A glutamate on an exposed helix of the target, a bacterial secondary thiamine-phosphate synthase enzyme, lay between the CDR1 and CDR2 loops of the starting nanobody, in contact with both. Beside that helix, CDR3 reached over a neighbouring loop of the enzyme. All structures and outcomes described here were computed predictions, and none was tested by experiment.

Target sequence: MDVIEVSSQRRRQLVDVTTFIQEAVAASGVTDGICHVAVPHTTAAVLLNENADPAVGEDILNALTAVLPTISWRHSEGNSDAHFLSTLVGHSVAVPISTSELSLGRWQAVYLLELDGPRRREIWVTCLRA

Starting nanobody: QVQLVESGGGLVQPGGSLRLSCAASRSLDNVYIAGWYRQAPGKERESVASHFSSRPTAYADSVKGRFTISRDNAKNTVYLQMNSLKPEDTAVYYCTTYEYGKKPGSWGQGTQVTVSS

Folding the sequences together gives this model.
């Protein structure tokens, strides 16, 4: 398992981590297999989405804000929205490895979704041989 | 598409040295991975050495202490210094680069290294 540190700059942010993950894949020596990417945090998430049009990321963040329920949150730290959104999005993805490279679609990137930043976050990368 | 041309391969005796060069057709400033792979007849392609922008250089266990990867951005060239060569190092060696914002990575045509008495 490989550990990557990434810093976020805003409360809610999509941080493109694709190059860090590709470096971890290359360092692993796995030519064909599966790359598992996990975020060991309760207020951040990981996802695959477009990195061609920056409006897509802006729309995702705005939509995540808009789906927040109007309820009485009981968590004393005041970041229940981040806990809720991280649960909805999820904390891991699996990406195939082929020819020593992440197998991503033309427009796909791997994102850390920061939901309670700015913070220093970990991303856990495990490469498994096929 | 960046072009990669390897050179410096050849026939060498066990215990000898070779320096492989990989000339890139454009600047390496946008390259975050530069690496060397090798493939022997009947074997799977394997990573030999990789230079990264945001992590330490990695080497295969079979070559640690004998091989050194380096890059010279002024010359747009990646090198592999191979010392204490063994018959097991006989393979075609490929240079690879990965550029920010581009997929897939680029590969050279390869250069043959033969270690034989």
């Amino acid at each position: 398992m490989d550990v990557i540190e990434v810093s976020s700059q805003r409360r809610r942010q999509l941080v493109d981590v694709t190059t860090f993950i590709q470096e971890a894949v290359a360092a692993s020596g796995v030519t064909d297999g599966i790359c598992h990417v996990a975020v060991p945090h309760t207020t951040a998430a990981v996802l695959l989405n477009e990195n061609a049009d920056p409006a897509v990321g802006e729309d995702i963040l705005n939509a995540l804000t808009a789906v927040l329920p109007t309820i009485s949150w009981r968590h004393s730290e005041g970041n229940s929205d981040a806990h809720f959104l991280s649960t909805l999005v999820g904390h891991s993805v699996a990406v195939p490895i082929s020819t020593s490279e992440l197998s991503l679609g033309r427009w796909q990137a791997v994102y850390l979704l920061e939901l309670d930043g700015p913070r220093r976050r970990e991303i856990w990368v495990t490469c498994l041989r096929a | 598409q960046v072009q990669l041309v390897e050179s410096g391969g050849g026939l060498v005796q066990p215990g000898g040295s070779l320096r492989l060069s990989c000339a890139a057709s454009r600047s390496l400033d946008n390259v975050y991975i530069a690496g060397w792979y090798r493939q022997a007849p009947g074997k799977e392609r394997e990573s030999v050495a990789s230079h990264f922008s945001s992590r330490p250089t990695a080497y295969a266990d079979s070559v640690k202490g004998r091989f050194t990867i380096s890059r010279d951005n002024a010359k747009n060239t990646v090198y592999l210094q191979m010392n204490s060569l063994k018959p097991e190092d006989t393979a075609v060696y490929y240079c690879t680069t990965y550029e920010y914002g581009k997929k897939p990575g680029s590969w050279g045509q390869g250069t043959q290294v033969t270690v034989s008495s």

Residues are numbered sequentially along each chain, without an antibody numbering scheme, and the glutamate was the target's Glu23. Each variant was made from the current lead, meaning the best design up to that point, and compared with it.

The first substitution was Tyr32Asn in CDR1, where the tyrosine lay against Thr19, Gln22 and Glu23 of the target helix. The variant was predicted to bind far more weakly than the starting design. It could not be placed reliably on the target, so its contacts were unknown. A short amide probably could not cover the surface that the broad ring had.

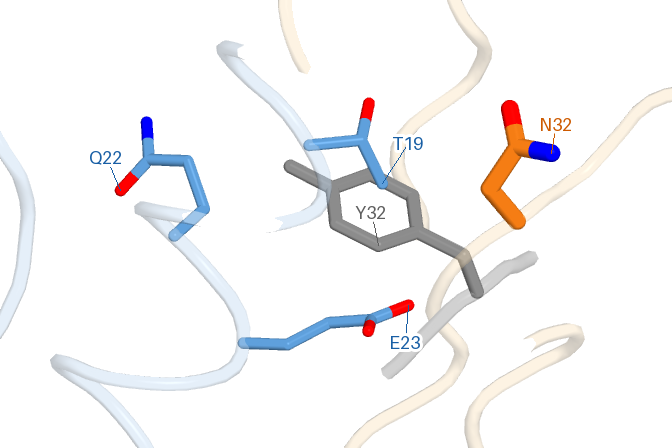
Tyr32Asn, with the old side chain in gray, the new one in orange, and target residues Thr19, Gln22 and Glu23 in blue. Throughout, dashed lines are the polar contacts of just the one model drawn; the text follows the consensus of the predictions, so the two can differ.

In CDR2, Phe52Ser replaced a ring that rested on the target's Glu23, Ala26 and Ala27. In the model, this was a large setback for binding. The serine touched only Glu23. Alanines leave a low, nonpolar patch on a helix, and covering it apparently took a large hydrophobic side chain.

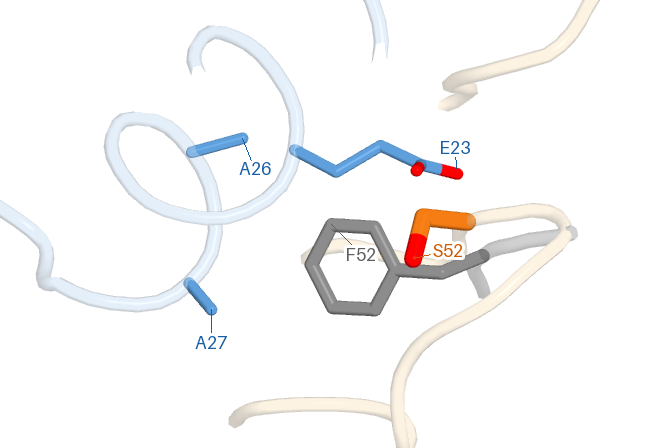
Phe52Ser beside target residues Glu23, Ala26 and Ala27.

Phe52Asp exchanged the same ring, over Glu23 and the alanines, for a carboxylate. Its computed effect was to reduce binding sharply. No dependable binding mode emerged. Loss of the ring may have been enough, as with serine, though a negative charge near Glu23 could have added repulsion.

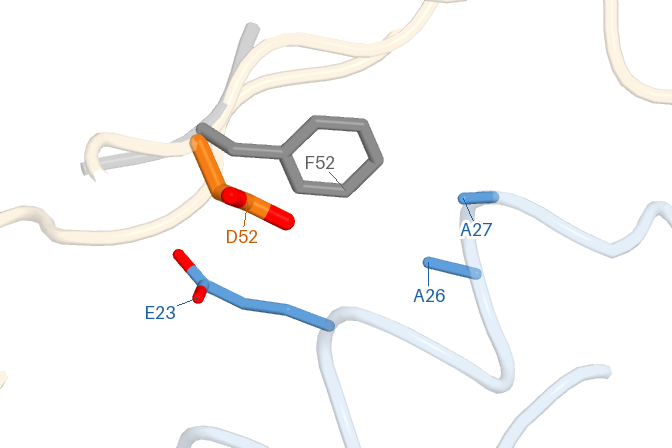
Phe52Asp laid onto the earlier design's pose, with target residues Glu23, Ala26 and Ala27.

Ile33Val shortened a CDR1 side chain that fitted against the target's Gln22, Glu23 and Ala26. After this substitution, the nanobody was expected to hold on much more loosely than the starting design, which remained the current lead. Valine kept only the contact with Glu23. The extra carbon of isoleucine seemed to supply necessary reach, a reminder that a chemically conservative change can be costly.

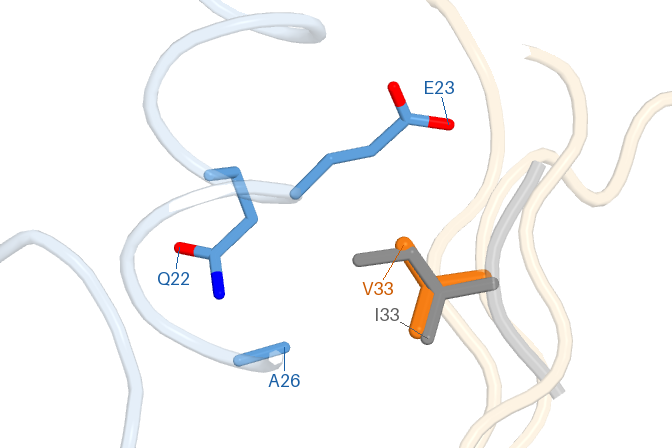
Ile33Val with target residues Gln22, Glu23 and Ala26.

In CDR3, Lys103Arg replaced a lysine that leaned on the target's Leu104 and hydrogen-bonded to the backbone of Gln108. Predicted binding strength was higher than for the current lead. Arginine preserved those contacts and added hydrogen bonds to the backbone of the target's Gly105 and Arg106. Its guanidinium group spreads hydrogen-bond donors more widely than a lysine amine does, which probably suited the loop's exposed carbonyls. This variant became the current lead.

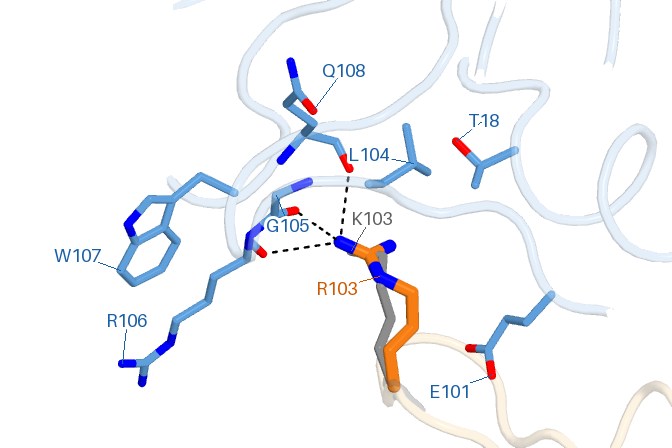
Lys103Arg among target residues including Leu104, Gly105, Arg106 and Gln108.

Ser54Arg altered CDR2, where the serine in the current lead touched the target's Phe20 and hydrogen-bonded to Glu23 through both backbone and side chain. The variant was predicted to show stronger binding. Arginine retained the backbone bond, formed a salt bridge with Glu23, hydrogen-bonded to Thr19 and lay along Thr19, Phe20 and Glu23. The nanobody's Ile33 also regained a contact with Ala26 seen in the starting design. Length and positive charge together likely explained the gain, and Arg54 was carried forward with Arg103.

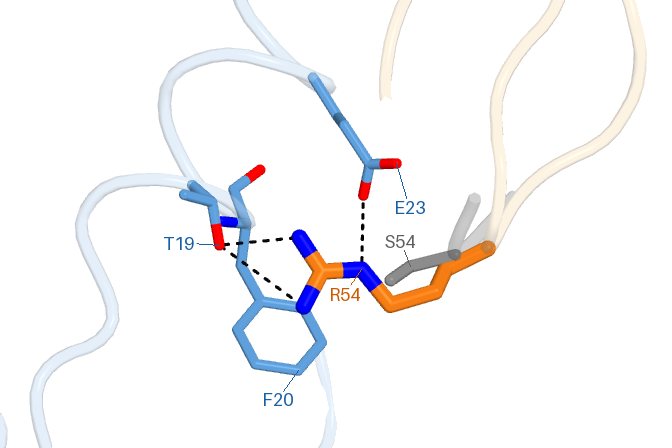
Ser54Arg with target residues Thr19, Phe20 and Glu23.

On this background, Phe52Gly removed the side chain that still covered the target's Glu23, Ala26 and Ala27. It was a severe setback for modelled binding. The nanobody found no well-defined position, plausibly because glycine left the alanine patch bare and also made CDR2 more flexible.

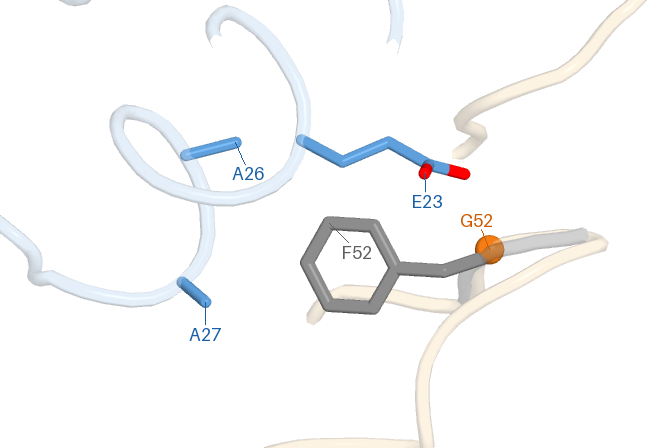
Phe52Gly laid onto the earlier design's pose, near target residues Glu23, Ala26 and Ala27.

Tyr32Pro put proline in place of the ring spanning the target's Thr19, Gln22 and Glu23. Relative to the current lead, it greatly reduced predicted binding. The resulting complex was too uncertain to interpret. Like asparagine, proline lacked a wide aromatic face, which was the likely common cause, and its constrained backbone may also have distorted CDR1.

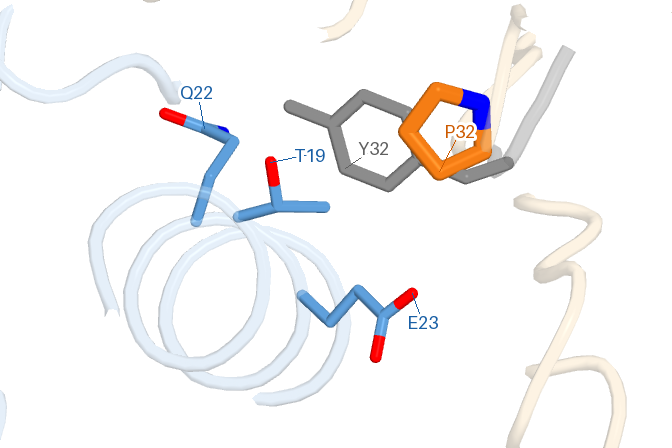
Tyr32Pro beside target residues Thr19, Gln22 and Glu23.

Ser50Asp changed a CDR2 serine that only grazed the target's Ala26. Afterwards, the nanobody was computed to grip the target far more loosely than the current lead did. There was no trustworthy structure to show why. One possibility was that a carboxylate next to a nonpolar surface would have to shed water without gaining a partner.

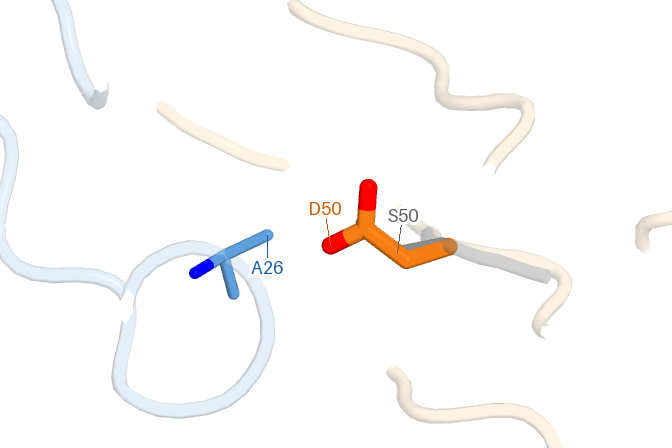
Ser50Asp laid onto the earlier design's pose, with target residue Ala26.

In CDR3, Tyr98Arg replaced a ring that sat against the target's Gln22 and Glu101. Modelled binding strength seemed about level with that of the current lead. Arginine stayed against Glu101, formed a salt bridge with it and hydrogen-bonded to the backbone of the target's Thr99, but lost Gln22. The new polar bonds perhaps just repaid the lost packing, and tyrosine stayed in the current lead.

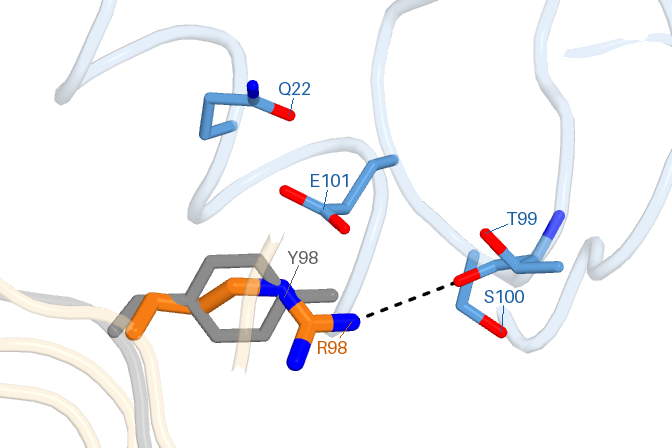
Tyr98Arg with target residues Gln22, Thr99, Ser100 and Glu101.

Arg54Lys kept a positive charge where arginine had touched the target's Phe20, hydrogen-bonded to Thr19 and paired with Glu23. This variant was expected to bind more weakly than the current lead. Lysine preserved the hydrogen bonds but lost the salt bridge and the packing against Thr19. Contacts gained nearby, a hydrogen bond from the nanobody's Ser53 to Glu23 and packing of its Arg55 against Ala27, did not make up the difference. The shape of the guanidinium group apparently mattered beyond its charge.

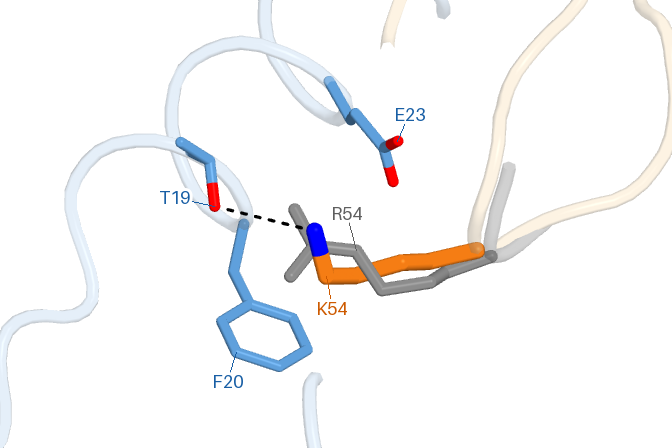
Arg54Lys beside target residues Thr19, Phe20 and Glu23.

Ser53His enlarged a CDR2 residue whose backbone hydrogen-bonded to the target's Glu23. Introduced into the current lead, it was a major setback for predicted binding. No reliable arrangement of the complex was found. Although serine had made its contact through the main chain, a bulky ring may have crowded the turn that held that backbone in place.

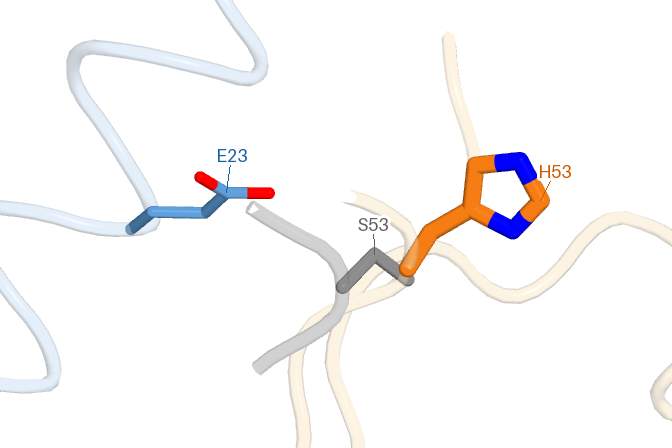
Ser53His with target residue Glu23.

Tyr98Leu swapped the ring against the target's Gln22 and Glu101 for a branched aliphatic side chain. Its effect on computed binding was to reduce it. Leucine reached only Glu101, and the nanobody's Arg103 lost its hydrogen bonds to the backbone of the target's Gly105 and Arg106. Like arginine at position 98, leucine gave up Gln22, but it offered no polar bonds in return, which may explain why it fared worse.

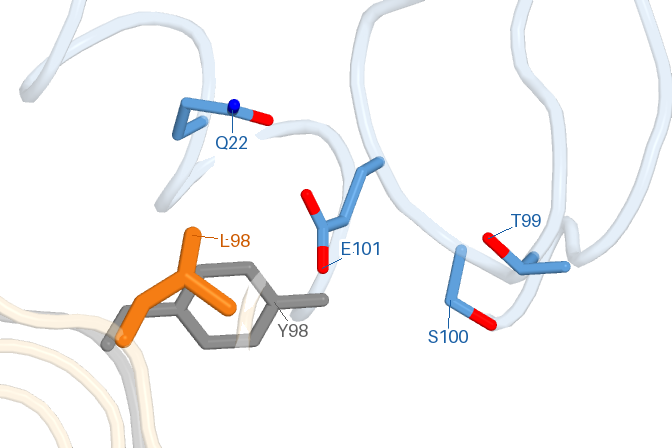
Tyr98Leu among target residues Gln22, Thr99, Ser100 and Glu101.

Ala58Ile added bulk at a CDR2 position that made only glancing contact with the target's Ala27. After this substitution, the nanobody was predicted to hold the target far less tightly than the current lead did. Its placement was uncertain, leaving no contacts to explain the loss. There may simply have been too little room for a branched side chain.

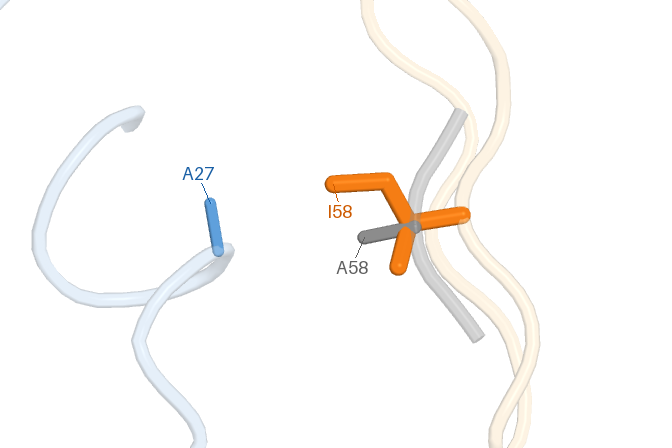
Ala58Ile laid onto the earlier design's pose, with target residue Ala27.

Tyr98Phe removed the hydroxyl from the ring lying against the target's Gln22 and Glu101. Predicted binding strength was higher than for the current lead. Phenylalanine touched the same residues, so the contacts alone did not explain the gain. It may have preserved the aromatic fit while avoiding the cost of partly burying an unpaired hydroxyl. The substitution was kept.

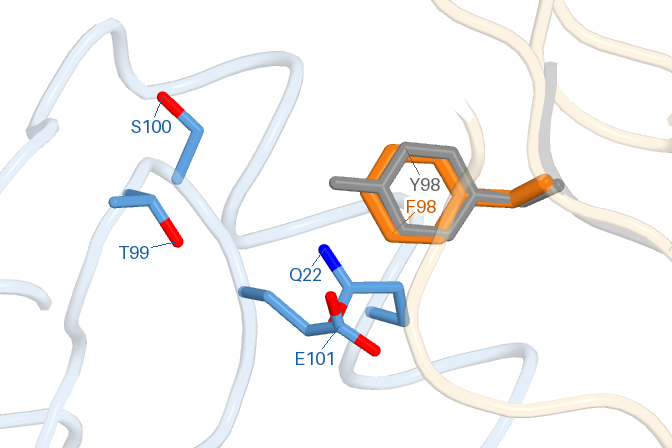
Tyr98Phe with target residues Gln22, Thr99, Ser100 and Glu101.

The best design overall combined Ser54Arg, Tyr98Phe and Lys103Arg. It was predicted to bind far better than the starting nanobody, and its interface was modelled with confidence.

Final nanobody: QVQLVESGGGLVQPGGSLRLSCAASRSLDNVYIAGWYRQAPGKERESVASHFSRRPTAYADSVKGRFTISRDNAKNTVYLQMNSLKPEDTAVYYCTTFEYGKRPGSWGQGTQVTVSS

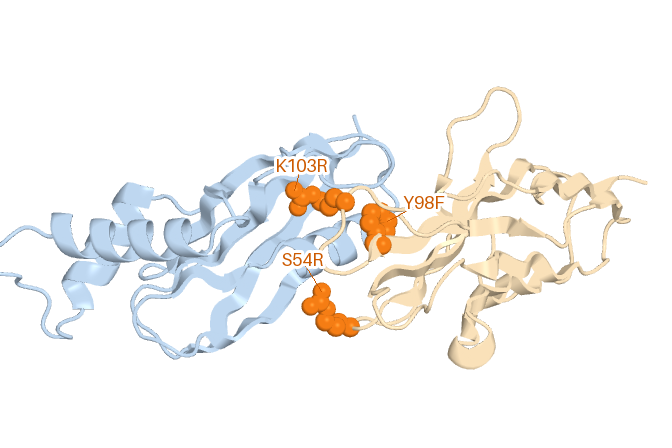
The whole final complex, with the target in pale blue, the nanobody in pale orange, and the side chains of Arg54, Phe98 and Arg103 as orange spheres.

Against this target, the predictions favored a binder that covered the helix around Glu23 with large, closely fitting side chains: aromatic rings at nanobody positions 32 and 52, and isoleucine at 33. They favored arginine over lysine both at 54, where it paired with the target's Glu23, and at 103, where it bonded to the target backbone around Gly105, Arg106 and Gln108. At 98, a plain aromatic ring against the target's Gln22 and Glu101 did best. The nanobody's Tyr37, Tyr100, Gly105 and Arg55, the last paired with the target's Asp2, completed the interface but were never varied.

The predictions disfavored shrinking the side chains that covered the helix, placing aspartate near the target's Ala26 and Ala27, and adding bulk at nanobody positions 53 and 58, where sparse contact did not mean freedom to substitute.